The target is a bacterial DUF1905 domain-containing protein.

Target sequence: MKPYKGKQLLQKLEPRKGAYYYILVPAATVAKMPQQKRTRLLCTIDGKVGYRCGLNHMGDGDFFIIVSTKNLNAIGKKEGDIISFVLTIDENPLGVEMPEVLEALLTQDEDAMSAYNKLTDGKKRSLMYYIIRFKDVDKQVKAATDFLSGRVVPGKKS

Starting minibinder: MTRLELKEKAKEIAKEKGFLEEGNEKDFLYIKYNGYEITVQKQIEDGKIIALIFIIKKLTPKELN

Predicted starting complex, target first:
Amino acid sequence: MKPYKGKQLLQKLEPRKGAYYYILVPAATVAKMPQQKRTRLLCTIDGKVGYRCGLNHMGDGDFFIIVSTKNLNAIGKKEGDIISFVLTIDENPLGVEMPEVLEALLTQDEDAMSAYNKLTDGKKRSLMYYIIRFKDVDKQVKAATDFLSGRVVPGKKS
Amino acid sequence: MTRLELKEKAKEIAKEKGFLEEGNEKDFLYIKYNGYEITVQKQIEDGKIIALIFIIKKLTPKELN
Repeated sequence: MKPYKGKQLLQKLEPRKGAYYYILVPAATVAKMPQQKRTRLLCTIDGKVGYRCGLNHMGDGDFFIIVSTKNLNAIGKKEGDIISFVLTIDENPLGVEMPEVLEALLTQDEDAMSAYNKLTDGKKRSLMYYIIRFKDVDKQVKAATDFLSGRVVPGKKS
Repeated sequence: MTRLELKEKAKEIAKEKGFLEEGNEKDFLYIKYNGYEITVQKQIEDGKIIALIFIIKKLTPKELN
């Protein structure tokens, strides 16, 4: 598969989806990927920052990848700017990288950051593996908040 | 309106404005419709449009002025 590259207007998702910055990835592009919607990717933005990521459902058949505010701040980009990007296939997806949803949550929520910093390294890895079990960003956000608040088991009493 | 409904309307407007015509060199088309700003972009491979990219933002009351 050729690298998927281009430019996009930088916007946030709707608040109910966590208000993360994103890059849209069309369904037709995902269909060409070796693992389709499960494909792990390497994203490079403006040739300056790179990170591992996965595909999330947009809800209309298209997909998106999350771009953290930390990475955007590092390259001086903000909402409304045009960013250049390159997506390539991640040949080694088992790396110990923080999920994009978790990174965004920890950056935006001081209480979540405090809870995260109290975790052992082993529990930090467990949190990351728990989050990546879900493909929908809404489910990943819920998984992260439940884990950090101590509500790991779904539907149980608070 | 749903994202699907907005995409269909944006396709109609893009066609009417000639954005999808061969030889149109604009990178982005900006549309304001029904309280949204929709940015349409063409994904081109081998000289052909293979997908359209829709970035949709709901406008705040301030942005609607």

All structures and changes in binding described here are computed predictions, not laboratory measurements.

## Variant 1

On the binder's second strand, glutamine replaces Glu37, which has no stable target contact, and asparagine replaces Gln41, which hydrogen-bonds to the backbone of target Lys7. The pair is predicted to be advantageous and becomes the running best. Asn41 keeps the hydrogen bond, Gln37 grazes target Leu9, and binder Phe28 and Ile53 gain packing against target Lys7 and Gln8, respectively. The shorter amide may let the sheet settle closer.

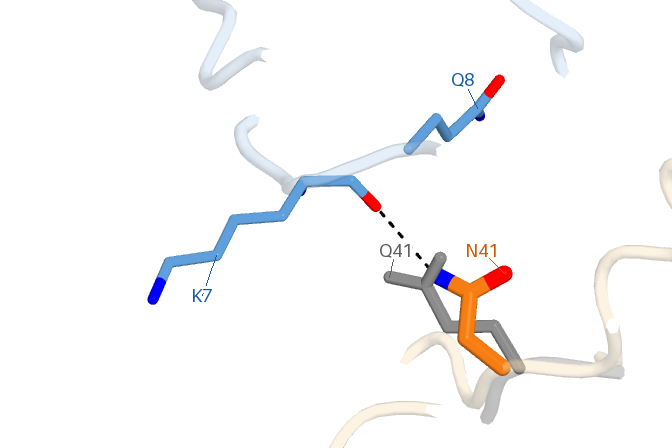
Asparagine in place of Gln41 beside target Lys7 and Gln8, with the old side chain gray, the new one orange and target residues blue. Only one of the repeated predictions is pictured each time, with dashes for its possible hydrogen bonds; the text goes by what most predictions agree on, which may be fewer bonds.

## Variant 2

Methionine replaces Phe28, which lies against target Lys7, Gln8 and Ile82, and valine replaces Thr39, on target Leu9. Alanine replaces Ile53, on target Gln8, Leu24 and Pro26, while tyrosine replaces Lys57, which touches target Gln11 and pairs with Glu79.

This set is predicted to be advantageous and is carried forward. Met28 keeps the same partners, Val39 only brushes Leu9, Ala53 retains Leu24 and Pro26, and Tyr57 covers Leu9 and Gln11. Aromatic packing may offset the lost salt bridge, though no single mutation can take the credit.

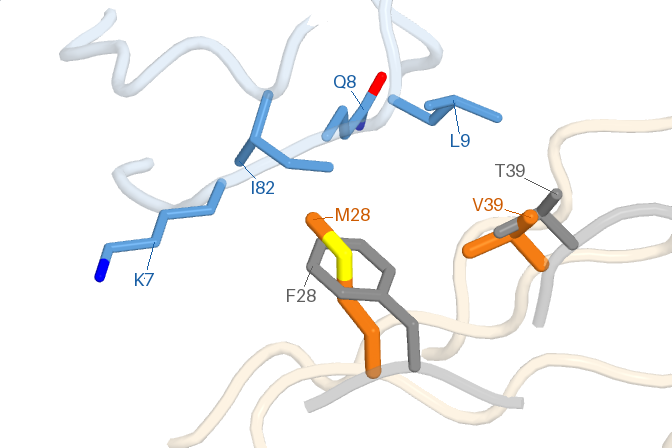
Methionine in place of Phe28 and valine in place of Thr39, with target Lys7, Gln8, Leu9 and Ile82.

## Variant 3

Glutamate replaces Leu4, which rests on target Asp60, and lysine replaces Gln43, which contacts target Tyr4 and hydrogen-bonds to Thr29. The result is predicted to be severely damaging, with no reliable binding mode, so the running best stands. Repulsion between the new glutamate and Asp60 could contribute.

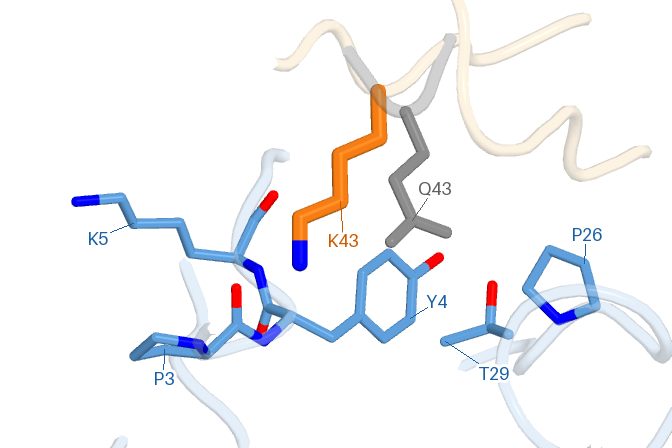
Lysine in place of Gln43, overlaid on the earlier pose near target Tyr4, Pro26 and Thr29.

## Variant 4

On the third strand, arginine replaces Phe54, which skims target Leu24, and leucine replaces Ile55, seated against target Gln11 and Tyr22. Together they are predicted to be highly damaging, leaving the docking uncertain. Adding charge and removing a strand-favoring β-branched residue may both unsettle the sheet.

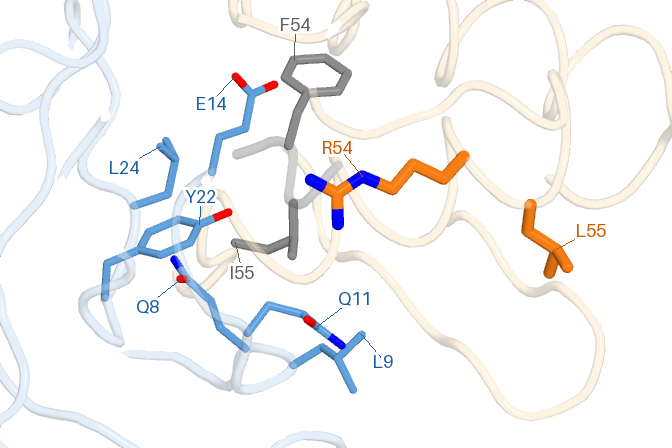
Arginine in place of Phe54 and leucine in place of Ile55, overlaid on the earlier pose near target Gln11, Tyr22 and Leu24.

## Variant 5

Here histidine replaces Gln43, the partner of target Tyr4 and Thr29, and valine replaces Ala51, which sits on target Pro26. This is predicted to be strongly damaging. His43 merely brushes target Lys5, Val51 meets Tyr4 instead of Pro26, and binder Leu4 and Asp46 lose target Asp60 and Lys2, respectively. The added bulk seems to displace the binder.

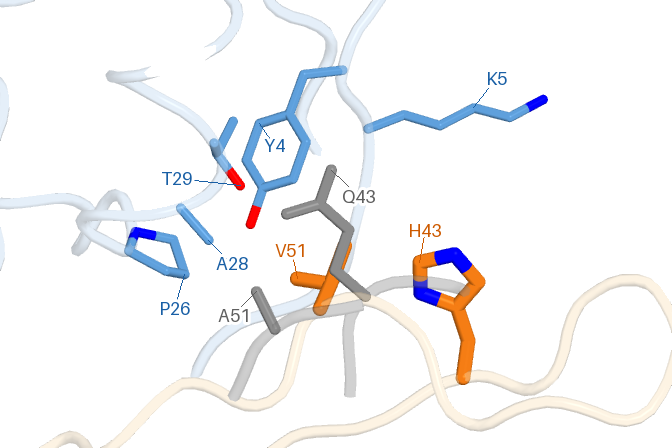
Histidine in place of Gln43 and valine in place of Ala51, with target Tyr4, Lys5, Pro26 and Thr29.

## Variant 6

Alanine takes the place of Met28, which spans target Lys7, Gln8 and Ile82, and proline that of Ile55, on target Gln11 and Tyr22. The combination is predicted to be severely damaging, and no convincing complex emerges. Alanine probably cannot reach those partners, and proline lacks the backbone NH used in strand pairing.

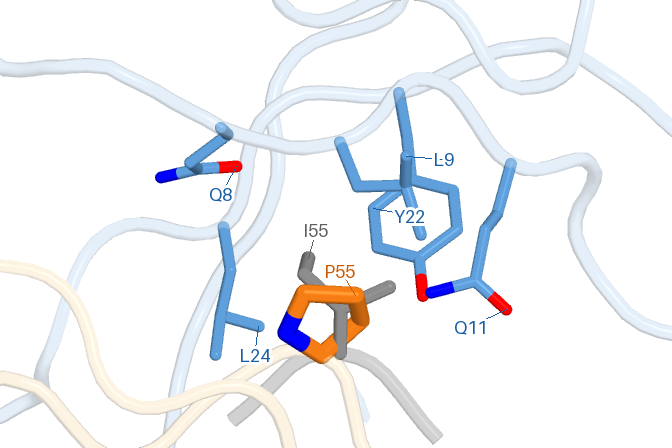
Proline in place of Ile55, with target Leu9, Gln11 and Tyr22.

## Variant 7

Glutamine replaces binder Lys7, salt-bridged to target Asp60 and Asp62, and arginine replaces Ala53, on target Leu24 and Pro26. Predicted to be highly damaging, this variant has no dependable placement. It plausibly removes charge where the target is acidic and adds it where the target is nonpolar.

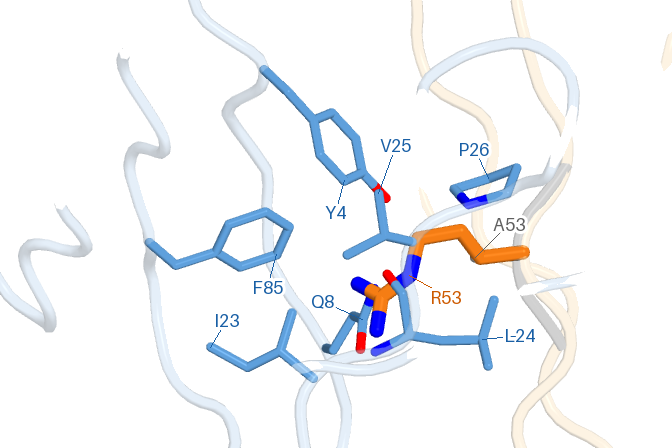
Arginine in place of Ala53, overlaid on the earlier pose near target Leu24 and Pro26.

## Variant 8

Lysine replaces Ala53, against target Leu24 and Pro26, while arginine replaces Phe54, in light contact with Leu24. The effect is predicted to be strongly damaging, with the complex unresolved. Long, positive side chains probably suit this hydrophobic patch poorly.

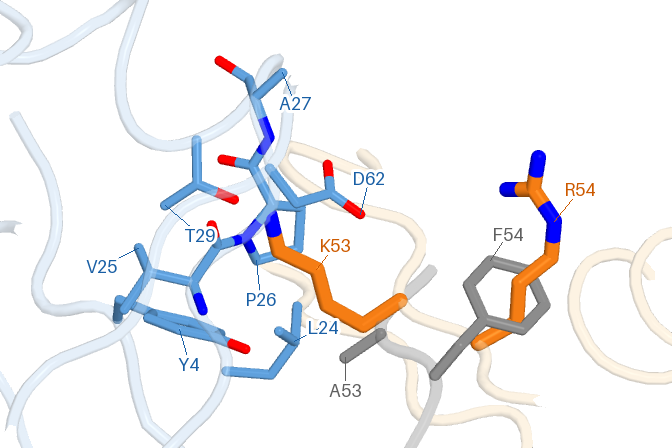
Lysine in place of Ala53 and arginine in place of Phe54, overlaid on the earlier pose near target Leu24 and Pro26.

## Variant 9

Aspartate replaces Ala53, facing target Leu24 and Pro26, and valine replaces Ile56, which grazes target Tyr22. These are predicted to be severely damaging and give no trustworthy docking. Burying either charge at binder position 53 looks costly, although each attempt includes another mutation.

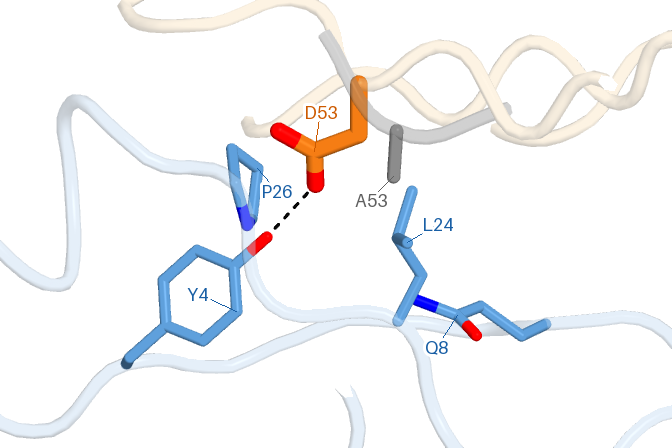
Aspartate in place of Ala53, with target Leu24 and Pro26.

## Variant 10

Aspartate replaces Asn41, which hydrogen-bonds to the target's Lys7 backbone and touches Gln8. Lysine replaces Tyr30, marginally touching target Leu9 and Ile82; tyrosine replaces Leu52 and leucine replaces Ile56, which brush target Pro26 and Tyr22, respectively. The set is predicted to be highly damaging, with no clear binding mode. One possible cause is that aspartate cannot donate a hydrogen bond as asparagine's amide can.

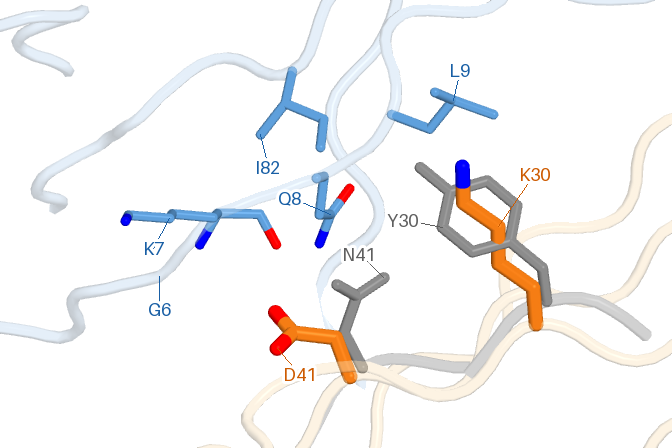
Aspartate in place of Asn41 and lysine in place of Tyr30, with target Lys7, Gln8, Leu9 and Ile82.

## Variant 11

Phenylalanine replaces binder Lys7, paired with target Asp60 and Asp62, and glutamine replaces Met28, on target Lys7, Gln8 and Ile82. Phenylalanine also replaces Tyr30, skimming target Leu9 and Ile82, and methionine replaces Ile55, on target Gln11 and Tyr22. This variant is predicted to be strongly damaging and cannot be placed reliably. Losing the helix's salt bridges is one of several plausible causes.

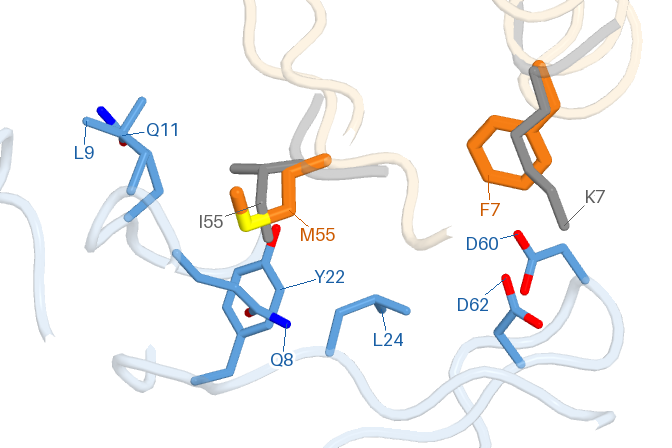
Methionine in place of Ile55 and phenylalanine in place of Lys7, overlaid on the earlier pose near target Gln11, Tyr22, Asp60 and Asp62.

## Variant 12

Glutamates replace Leu4 and Ala51, which contact target Asp60 and Pro26, respectively. Serine replaces Val39, just touching target Leu9, and aspartate replaces Gln43, on target Tyr4 and Thr29. The mutations are predicted to be severely damaging, leaving no credible pose. New carboxylates facing acidic or nonpolar surface may be responsible.

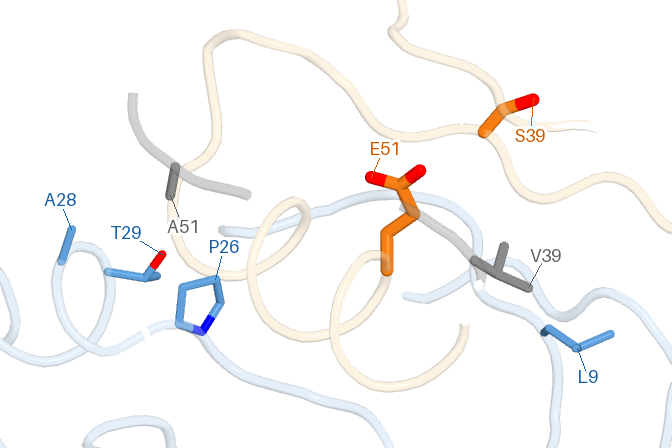
Serine in place of Val39 and glutamate in place of Ala51, overlaid on the earlier pose near target Leu9 and Pro26.

## Variant 13

Glutamate replaces Asp27, a loop residue grazing target Lys7, and valine replaces Ala51, on target Pro26. The pair is predicted to be damaging, though less so than variant 5. Glu27 has no lasting contact, while Val51 touches target Tyr4 and Pro26. Binder Gln43 trades target Tyr4 and Thr29 for the Lys5 backbone, and binder Glu45 takes over Asp46's salt bridge to target Lys2. Both variants with Val51 rearrange this corner, suggesting limited room.

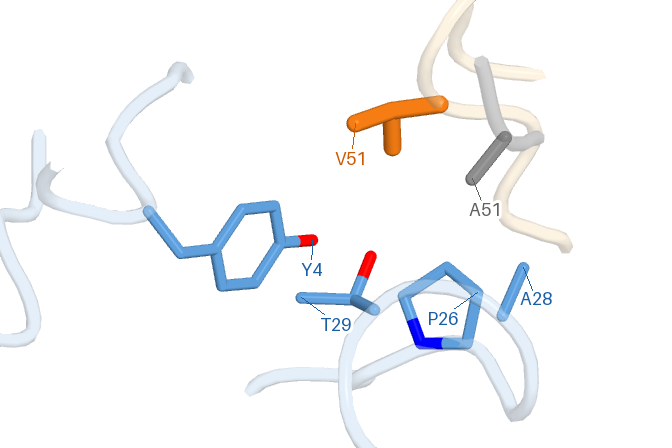
Valine in place of Ala51, with target Tyr4, Pro26 and Thr29.

## Variant 14

Tryptophan replaces Asn41, at target Lys7 and Gln8, and lysine replaces Gln43, at target Tyr4 and Thr29. Phenylalanine replaces Ala51, on target Pro26, and lysine replaces Tyr57, on target Leu9 and Gln11. Collectively they are predicted to be highly damaging, with the binder's position undetermined. Large rings at close-fitting sites could hold the surfaces apart.

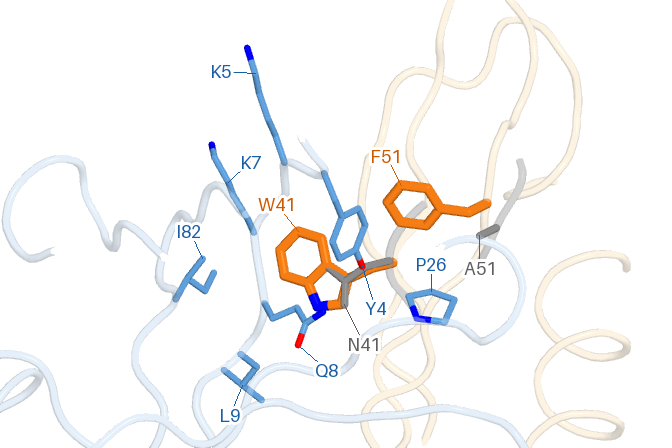
Tryptophan in place of Asn41 and phenylalanine in place of Ala51, with target Tyr4, Lys7, Gln8 and Pro26.

## Variant 15

Tryptophan replaces Tyr30, which only skims target Leu9 and Ile82, and valine replaces Gln43, which contacts target Tyr4 and hydrogen-bonds to Thr29. Against variant 2, still the running best, this is predicted to be advantageous, and both mutations are kept.

Trp30 and binder Ile55 now rest against target Leu9, and Val43 against Tyr4 and Pro26, while binder Leu4 leaves target Asp60. Broader hydrophobic packing apparently outweighs the lost hydrogen bond, though the mutations' contributions cannot be separated.

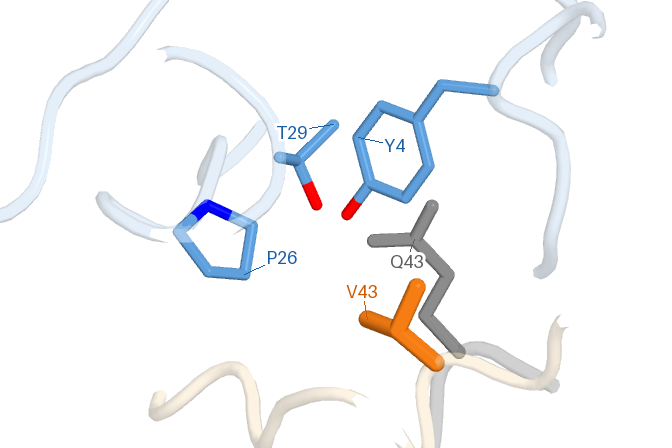
Valine in place of Gln43, with target Tyr4, Pro26 and Thr29.

## Variant 16

Proline replaces Glu45, salt-bridged to target Lys32, and methionine replaces Phe54, which brushes target Leu24. Relative to the new running best, this is predicted to be strongly damaging, with no reliable complex. Proline removes the charge and may distort the second strand; Phe54's slight contact explains little.

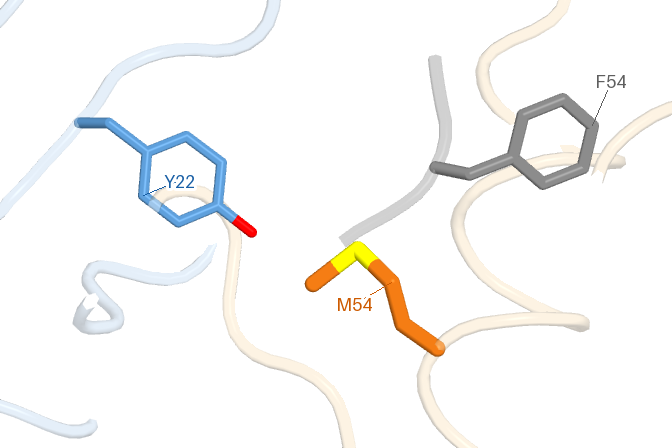
Methionine in place of Phe54, overlaid on the earlier pose near target Tyr22.

## What the predictions favor

The best design overall is variant 15, which also carries the mutations of variants 1 and 2. Its interface is confidently modelled, and it is predicted to bind far better than the start.

Final sequence: MTRLELKEKAKEIAKEKGFLEEGNEKDMLWIKYNGYQIVVNKVIEDGKIIALAFIIYKLTPKELN

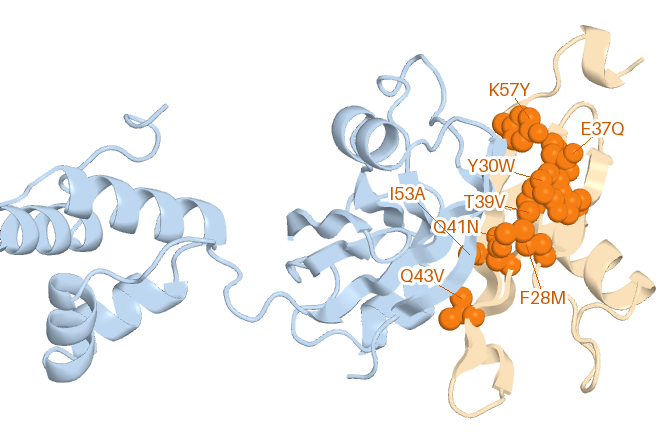
The final complex, with the target pale blue, the binder pale orange and side chains that differ from the start as orange spheres.

The predictions favor a largely hydrophobic sheet face on the binder. Met28 reaches target Lys7, Gln8 and Ile82. Aromatic Trp30 and Tyr57 join β-branched Ile55 over the target patch formed by Leu9, Gln11 and Tyr22. Compact Val43, Ala51 and Ala53 fit around target Pro26, Tyr4 and Leu24. Complementary charges complete the interface: binder Arg3 and Lys7 face the target's Asp60 and Asp62 loop, while binder Glu45 and Asp46 pair with target Lys32 and Lys2.

Because mutations always come in combination, the cautions are inferences. The predictions disfavor charge at binder positions 43, 53 and 54, extra bulk at 51, an acid or large ring at 41, loss of binder Lys7 or Ile55, and proline in the contacting strands.